Engineer: The target is the flagellar assembly factor FliW from Clostridioides difficile.

Target sequence: MMKITLKKGILGFENLKEYELLDIENEDILKEFNSTEEDCIGFIVVSPFEIIKEYEIVLNQETIEKLEVKSPNDIMLLNIITVGQTLEESTVNMKAPIVINVRNNCGMQIILQDEEYSIWHPLLRGDGGC

Starting minibinder sequence: MTLEELREEFVKLAVEALENPGKSPEEVLASFEEERLKGLVLRMIKAVKENGKDLSEEELEIMLQNLIADIQSQ

Modelled complex:
């Protein structure tokens, strides 16, 4: 369990700044990212590198300053999943990762300017699924 | 309601909120019928009014996905 403080709240949830990152029982890659301020607010998240091996971000000056980033090694990424009725219908927002500085446990959601990444990227894009 | 139908409704309500600054979030919500989604939509309307005209279409889309993701993670 990690406690995370967001320097800039998630879009639509800007008033909520304090979160916990929790492991899910019997789940290797998915985690819960839950507000500690409101009981019923939370998200399922995944590292984008589990989805796209060559996932790449560029941090702007605001993000570097707000999170006090000193090195690329400080950075952990979490991307929000929209759970469908089945895993095949679930998607990941690859365009708006949550960036966390693991040295101070501060984070914020950013919006990538790269047109390549999708807001509704399939969670199970596996080529075998088509 | 499909994700696309919900997206269309969110955009419509966001535009209404920005074009009618005198309406409260609850007044804007009054045109939305889906009872189970009213809490989510109200949060969206409040966020749109707070951020004003600085929200891009992409930011609205991301806000929508975040709101849906929270509901469906329950």
């Amino acid at each position: 369990m990690m406690k995370i403080t967001l320097k800039k709240g998630i879009l639509g949830f800007e008033n909520l700044k304090e979160y916990e990152l929790l492991d899910i029982e019997n789940e290797d890659i998915l985690k819960e990212f839950n507000s500690t301020e409101e009981d019923c607010i939370g998200f399922i998240v995944v590292s984008p590198f589990e989805i796209i091996k060559e996932y790449e971000i560029v941090l702007n000056q605001e993000t570097i300053e707000k999170l006090e980033v000193k090195s690329p090694n400080d950075i952990m990424l979490l991307n929000i999943i929209t759970v469908g009725q089945t895993l095949e219908e679930s998607t990941v927002n690859m365009k708006a990762p949550i960036v966390i500085n693991v040295r101070n446990n501060c984070g914020m959601q950013i919006i990538l300017q790269d047109e390549e990444y999708s807001i509704w990227h399939p969670l199970l894009r596996g080529d075998g699924g088509c | 309601m499909t994700l696309e139908e919900l997206r269309e409704e969110f955009v419509k309500l966001a535009v209404e909120a920005l074009e009618n600054p005198g309406k409260s979030p609850e007044e804007v919500l009054a045109s939305f019928e889906e009872e189970r989604l009213k809490g989510l939509v109200l949060r969206m309307i409040k966020a749109v009014k707070e951020n004003g005209k600085d929200l891009s279409e992409e930011e609205l889309e991301i806000m929508l996905q975040n709101l849906i993701a929270d509901i469906q993670s329950q």

Analyst: All structures and binding outcomes here are computed predictions, with no measurements behind them.

Engineer: What does S to Q at binder position 73 do?

Analyst: Predicted binding stays about the same, so the starting design remains the parent sequence. On helix 4, the serine hydrogen-bonds to the backbone of target G42. Glutamine bonds to the backbone of target F43 instead and lies against G42, F43 and I44, with no evident benefit from its longer reach.

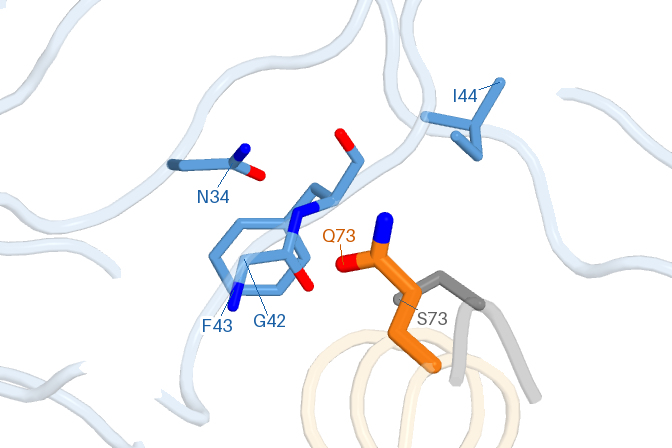
S to Q at position 73, with the old side chain gray, the new one orange, and target N34, G42, F43 and I44 blue. Each close-up shows one of several predicted models, with close polar atoms joined by dashes; the text counts only contacts that most of the models share.

Engineer: What about I to G at position 62, Q to S at 65 and L to S at 67?

Analyst: That design underperforms in silico and is dropped. In the parent sequence, these helix 4 residues cover hydrophobic surface: I62 meets target L11, A96, I111 and I119, Q65 meets target I119, and L67 meets target F13. The variant cannot be placed reliably, so lost packing, and perhaps a helix loosened by glycine, are only inferred causes.

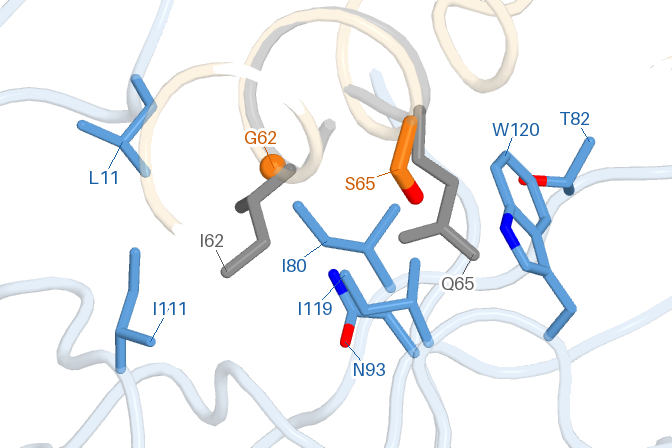
Q to S at position 65 and I to G at 62, near target L11, I111, I119 and W120.

Engineer: And Q to E at position 65 alone?

Analyst: It gives a large predicted gain and becomes the parent sequence. Glutamine rests against target I119. Glutamate keeps that contact, packs against target W120, and hydrogen-bonds to T82 and W120. The side chains are similar in size, so the carboxylate probably helps by accepting hydrogen bonds through both oxygens. Binder L3 also picks up contact with target E89.

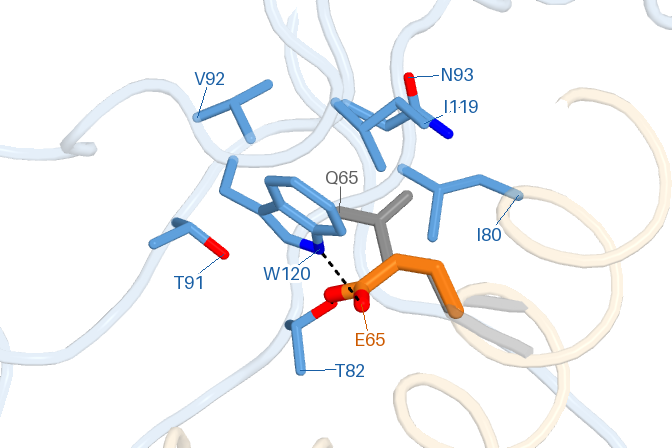
Q to E at position 65, with target T82, I119 and W120.

Engineer: Next is L to V at position 3, Q to M at 72 and Q to N at 74.

Analyst: The design ties with the parent sequence in silico and is not kept. On helix 1, valine retains target T82 but loses G84 and E89. Methionine still touches target V83 without glutamine's backbone hydrogen bond. The terminal asparagine keeps a bond to the backbone of target C40 and adds G42, which may offset those losses.

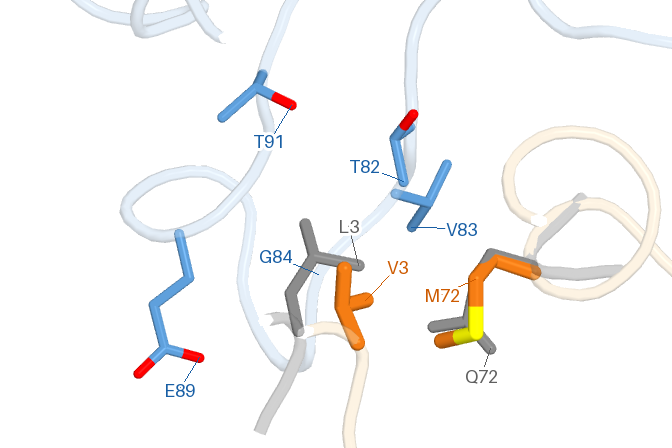
L to V at position 3 and Q to M at 72, beside target T82, V83, G84 and E89.

Engineer: How about M to S at position 1, A to Y at 69 and S to V at 73?

Analyst: There is no clear predicted change, and the parent sequence stands. Binder residue 1 moves from target Q85 to E89, and residue 69 from target T82 to F13 and I41. Valine gives up serine's bond to target G42 and sits against Q85 and T86. Contacts are rearranged without a net advantage.

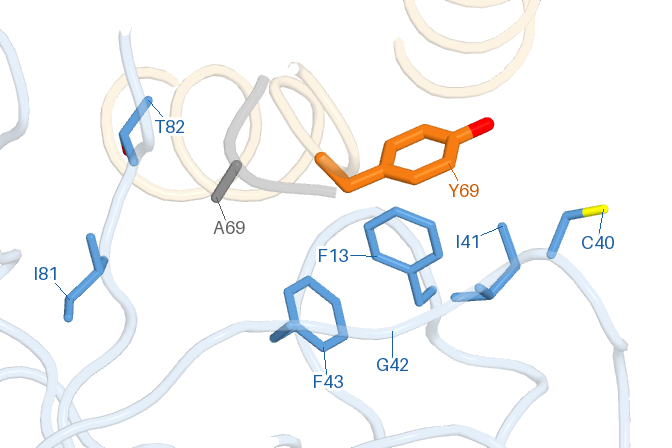
A to Y at position 69, with target F13, I41 and T82.

Engineer: Take L to T at position 67, A to E at 69 and S to T at 73.

Analyst: Together they are predicted to diminish binding, so none is kept. Binder T67 loses target G12, while T73 keeps the bond to target G42. Where alanine touches target T82, glutamate reaches among F43, I44, I80 and I81. It finds backbone hydrogen bonds, but burying a charge there may cost more than they return. Binder D70 also loses its bond to target G42, and no edit can be singled out.

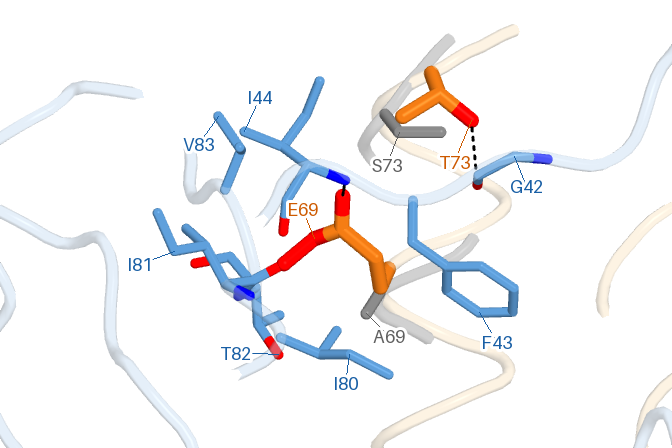
A to E at position 69 and S to T at 73, among target G42, F43, I44, I80 and I81.

Engineer: What happens with L to K at position 40?

Analyst: This design outperforms the parent sequence in silico and replaces it. The leucine, on helix 3, has no consistent contact with the target, whereas lysine hydrogen-bonds to the backbone of target C40. A long side chain ending in a donor plausibly adds an anchor outside helix 4.

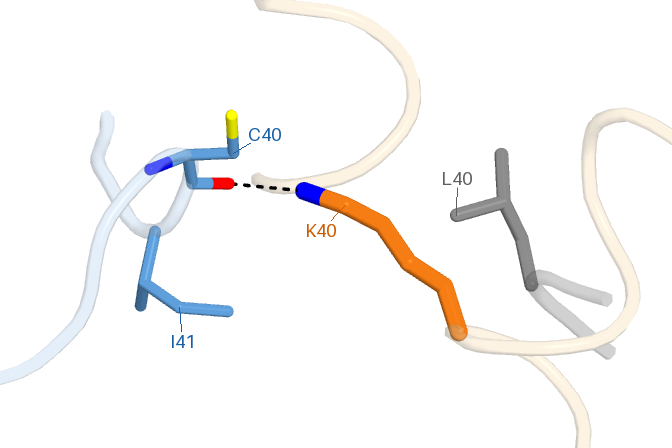
L to K at position 40, beside target C40 and I41.

Engineer: And K to S at position 38, I to A at 62 and L to F at 67?

Analyst: Predicted binding holds level, and the edits are left behind. Binder position 38 has no stable target contact either way. Alanine only grazes target L11 and N93, giving up isoleucine's broad packing, while phenylalanine covers target G12 and F13 as leucine does. The contacts do not explain why shrinking residue 62 is tolerated.

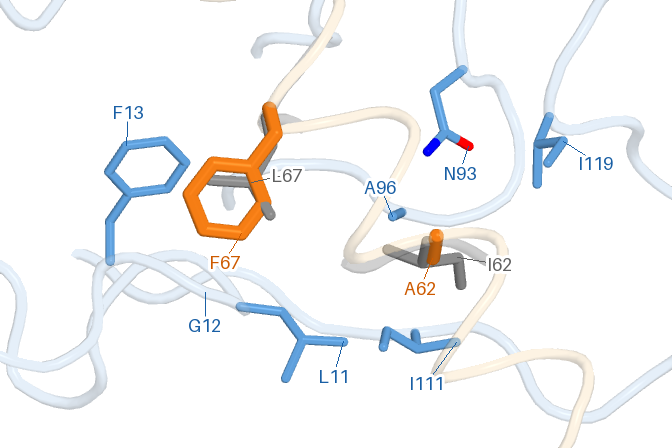
I to A at position 62 and L to F at 67, with target L11, G12, F13 and N93.

Engineer: What does Q to M at position 72 do by itself?

Analyst: It is neutral in silico, so glutamine stays. Methionine exchanges the hydrogen bond to the backbone of target V83 for packing across T82 and V83. Either kind of contact seems acceptable at this end of helix 4.

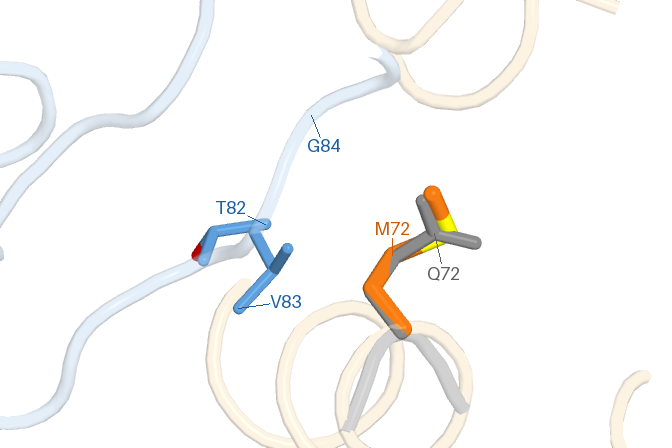
Q to M at position 72, near target T82, V83 and G84.

Engineer: Consider R to M at position 43, I to N at 62 and D to V at 70.

Analyst: The result is a predicted loss, and the parent sequence is retained. Methionine removes the salt bridge from helix 3 to target E38. Asparagine bonds to target N93 but keeps only I111 from isoleucine's hydrophobic patch. Valine preserves aspartate's packing without its bond to target G42. Any of these could contribute, as could binder K40 losing its bond to target C40.

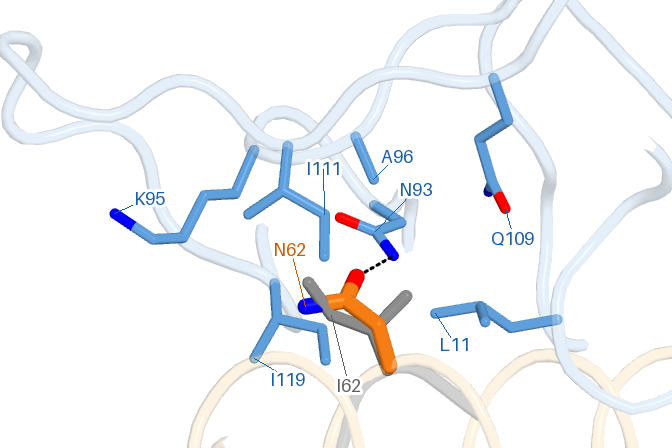
I to N at position 62, among target L11, N93, A96, I111 and I119.

Engineer: What about E to F at position 65, L to W at 67 and Q to I at 74?

Analyst: This combination underperforms in silico and is set aside. Phenylalanine touches more of the target, including I80, I81 and V92, but cannot make glutamate's hydrogen bonds to T82 and W120. Tryptophan keeps target F13 and loses G12, while isoleucine shifts the tail from target C40 to E32 and I44. The missing bonds are a plausible cause, though not isolated here.

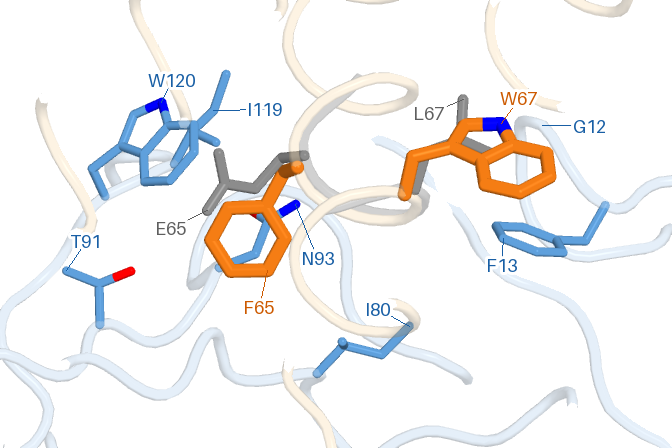
E to F at position 65 and L to W at 67, with target G12, F13, I80, I119 and W120.

Engineer: How does D to M at position 70 fare?

Analyst: It makes little predicted difference, and aspartate stays. Both residues lie against target F13, I41 and F43, but methionine lacks the bond to the G42 backbone, and binder K40 loses its bond too. A better hydrophobic match may compensate.

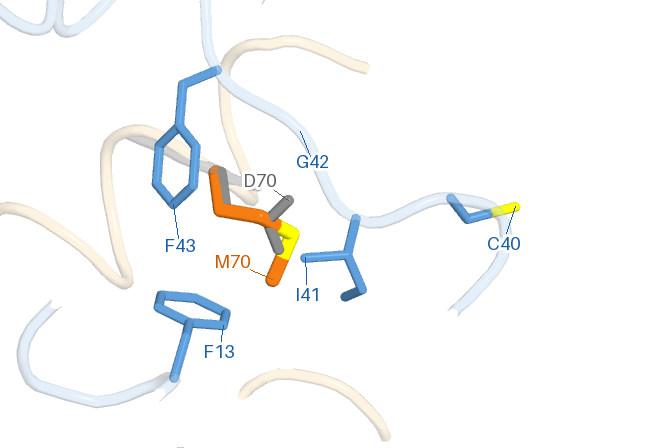
D to M at position 70, beside target F13, I41, G42 and F43.

Engineer: And E to Y at position 59?

Analyst: The design matches the parent sequence in silico and is not adopted. Early in helix 4, glutamate touches target I111, while tyrosine turns to L11 and hydrogen-bonds to E14. Meanwhile binder L3 and R7 lose contacts, possibly cancelling any benefit.

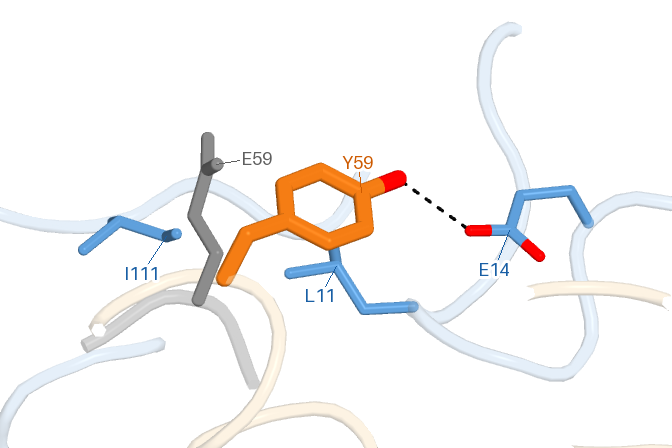
E to Y at position 59, with target L11, E14 and I111.

Engineer: Next is L to H at position 67, Q to M at 72 and Q to N at 74.

Analyst: These are predicted to boost binding, and all three enter the parent sequence. Histidine keeps leucine's packing against target G12 and F13 and adds a hydrogen bond to the G12 backbone. Methionine stays on target V83. Where glutamine only brushes target C40, asparagine settles against it and bonds to the G42 backbone. The edits at 72 and 74 appear earlier without a gain, which hints at histidine, but no design isolates it.

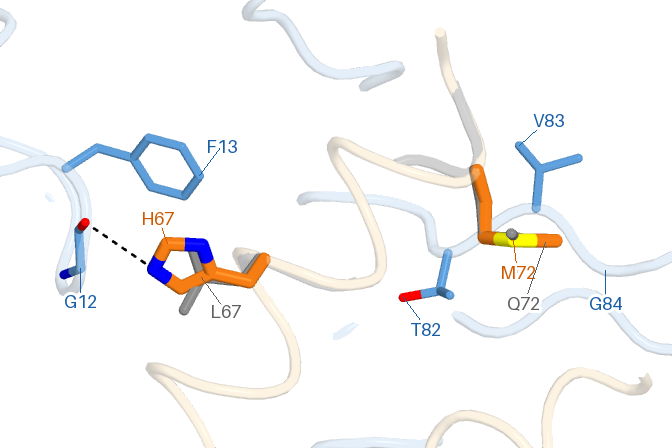
L to H at position 67 and Q to M at 72, near target G12, F13, T82 and V83.

Engineer: What does R to N at position 43 do?

Analyst: Predicted binding is essentially unchanged, and arginine is retained. Arginine lies against target F13 and I41 and forms a salt bridge with E38, while asparagine makes no lasting contact. Those interactions may contribute little, or binder L3 regaining target E89 may make up for them.

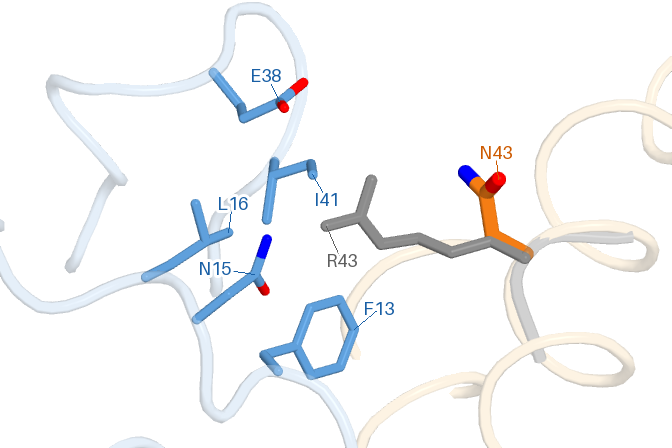
R to N at position 43, with target F13, E38 and I41.

Engineer: And E to L at position 65?

Analyst: That brings a predicted loss, so glutamate stays. Leucine still packs against target I119 and W120 and also touches T82 and N93, but the hydrogen bonds to T82 and W120 disappear. As a single edit, it supports the inference that this site favors hydrogen-bond acceptors over hydrophobic coverage alone.

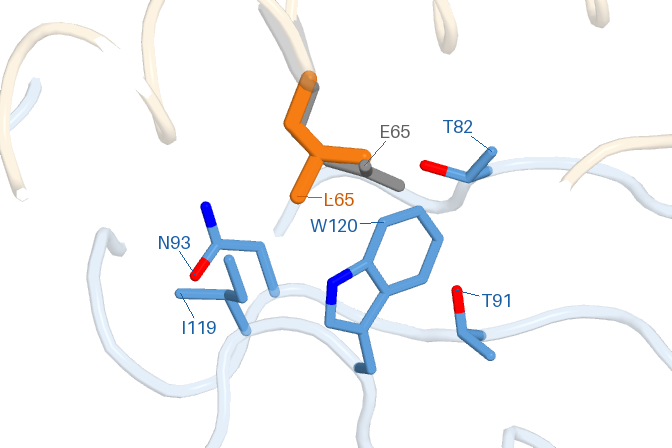
E to L at position 65, among target T82, N93, I119 and W120.

Engineer: How about L to V at position 3, H to Y at 67 and I to M at 71?

Analyst: The design comes out even in silico, leaving the parent sequence as it is. Valine touches target T82 as leucine does, and tyrosine reproduces histidine's contacts with target G12 and F13. Binder position 71 has no regular target partner with either residue.

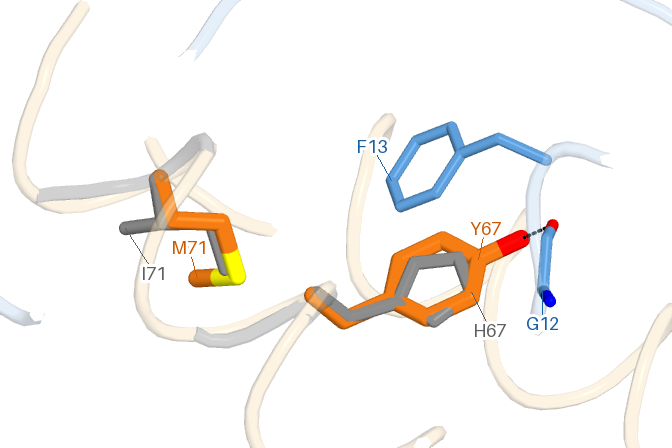
H to Y at position 67 and I to M at 71, with target G12 and F13.

Engineer: What about H to Y at position 67 alone?

Analyst: Neither a gain nor a loss is predicted, so histidine remains. Both rings cover target G12 and F13 and hydrogen-bond to the G12 backbone, which probably makes them interchangeable. Binder N74 loses its contacts with target C40 and G42 at no apparent cost.

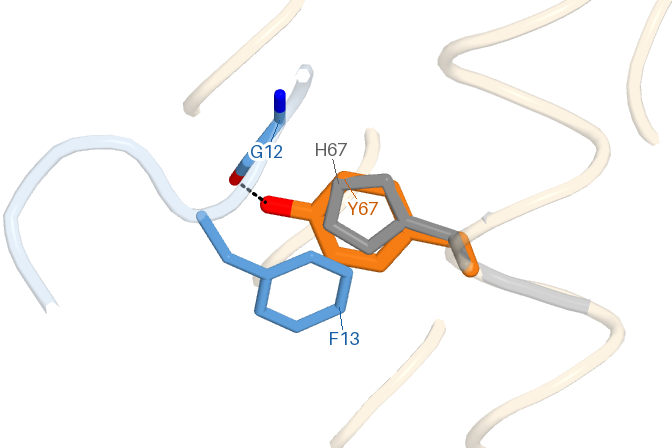
H to Y at position 67, beside target G12 and F13.

Engineer: And M to T at position 63, S to M at 73 and N to W at 74?

Analyst: The design slightly underperforms in silico and is not kept. Binder M63 packs against target L11 and G12, which threonine hardly reaches. The larger residues at 73 and 74 spread onto more target surface, including E32, N34, I41 and I44. Extra contact at the tail may fail to repay lost packing mid-helix, though the effects cannot be separated.

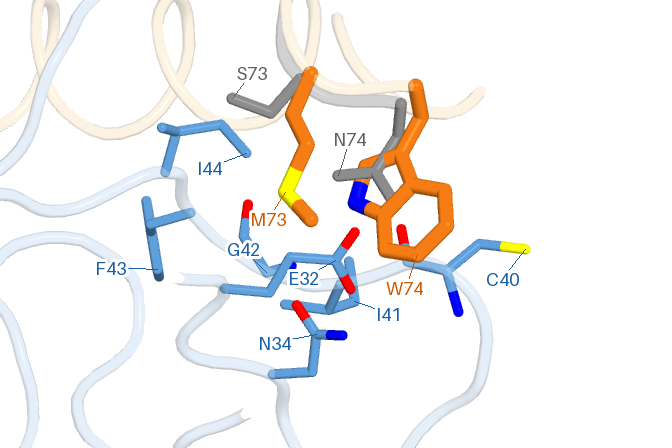
S to M at position 73 and N to W at 74, near target E32, N34, C40, I41 and I44.

Engineer: Which design ranks best overall?

Analyst: The one carrying L to K at position 40, Q to E at 65, L to H at 67, Q to M at 72 and Q to N at 74. It far outperforms the start in silico, and its interface is predicted with confidence.

Final sequence: MTLEELREEFVKLAVEALENPGKSPEEVLASFEEERLKGKVLRMIKAVKENGKDLSEEELEIMLENHIADIMSN

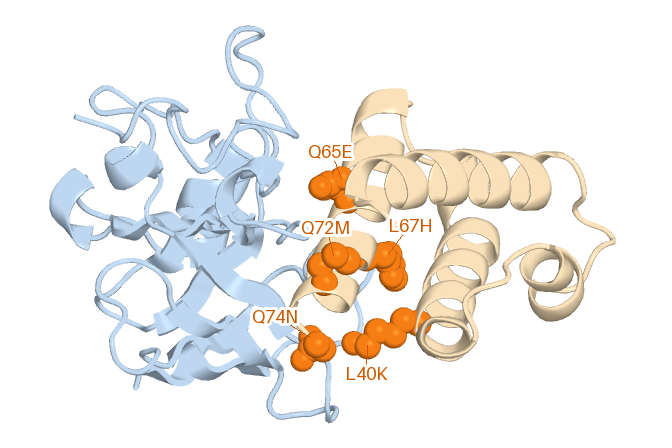
The whole final complex, with the target pale blue, the binder pale orange, and side chains that differ from the start as orange spheres.

Engineer: So what does FliW want from a binder?

Analyst: The predictions favor an interface carried by helix 4, combining hydrophobic packing with well-placed hydrogen bonds. The clearest preferences are glutamate at binder position 65, bonding to target T82 and W120, and lysine at 40, reaching the backbone of target C40 from helix 3. At 67, they appear to favor a ring that can donate a hydrogen bond, histidine or tyrosine, over target G12 and F13.

Binder I62 and M63 supply hydrophobic contact around target L11, although alanine at 62 is tolerated in one combination. Binder N66 bonds to target L11 and Q109 but is never varied. Positions 43, 59, 70, 72 and 73 each accept a single substitution with little predicted effect.

The predictions argue against a hydrophobic residue at 65. Less certainly, because the edits come in groups, they disfavor glycine or asparagine at 62, small polar residues at 63 or 67, and a buried charge at 69. Simply touching more of the target does not reliably bring a predicted gain.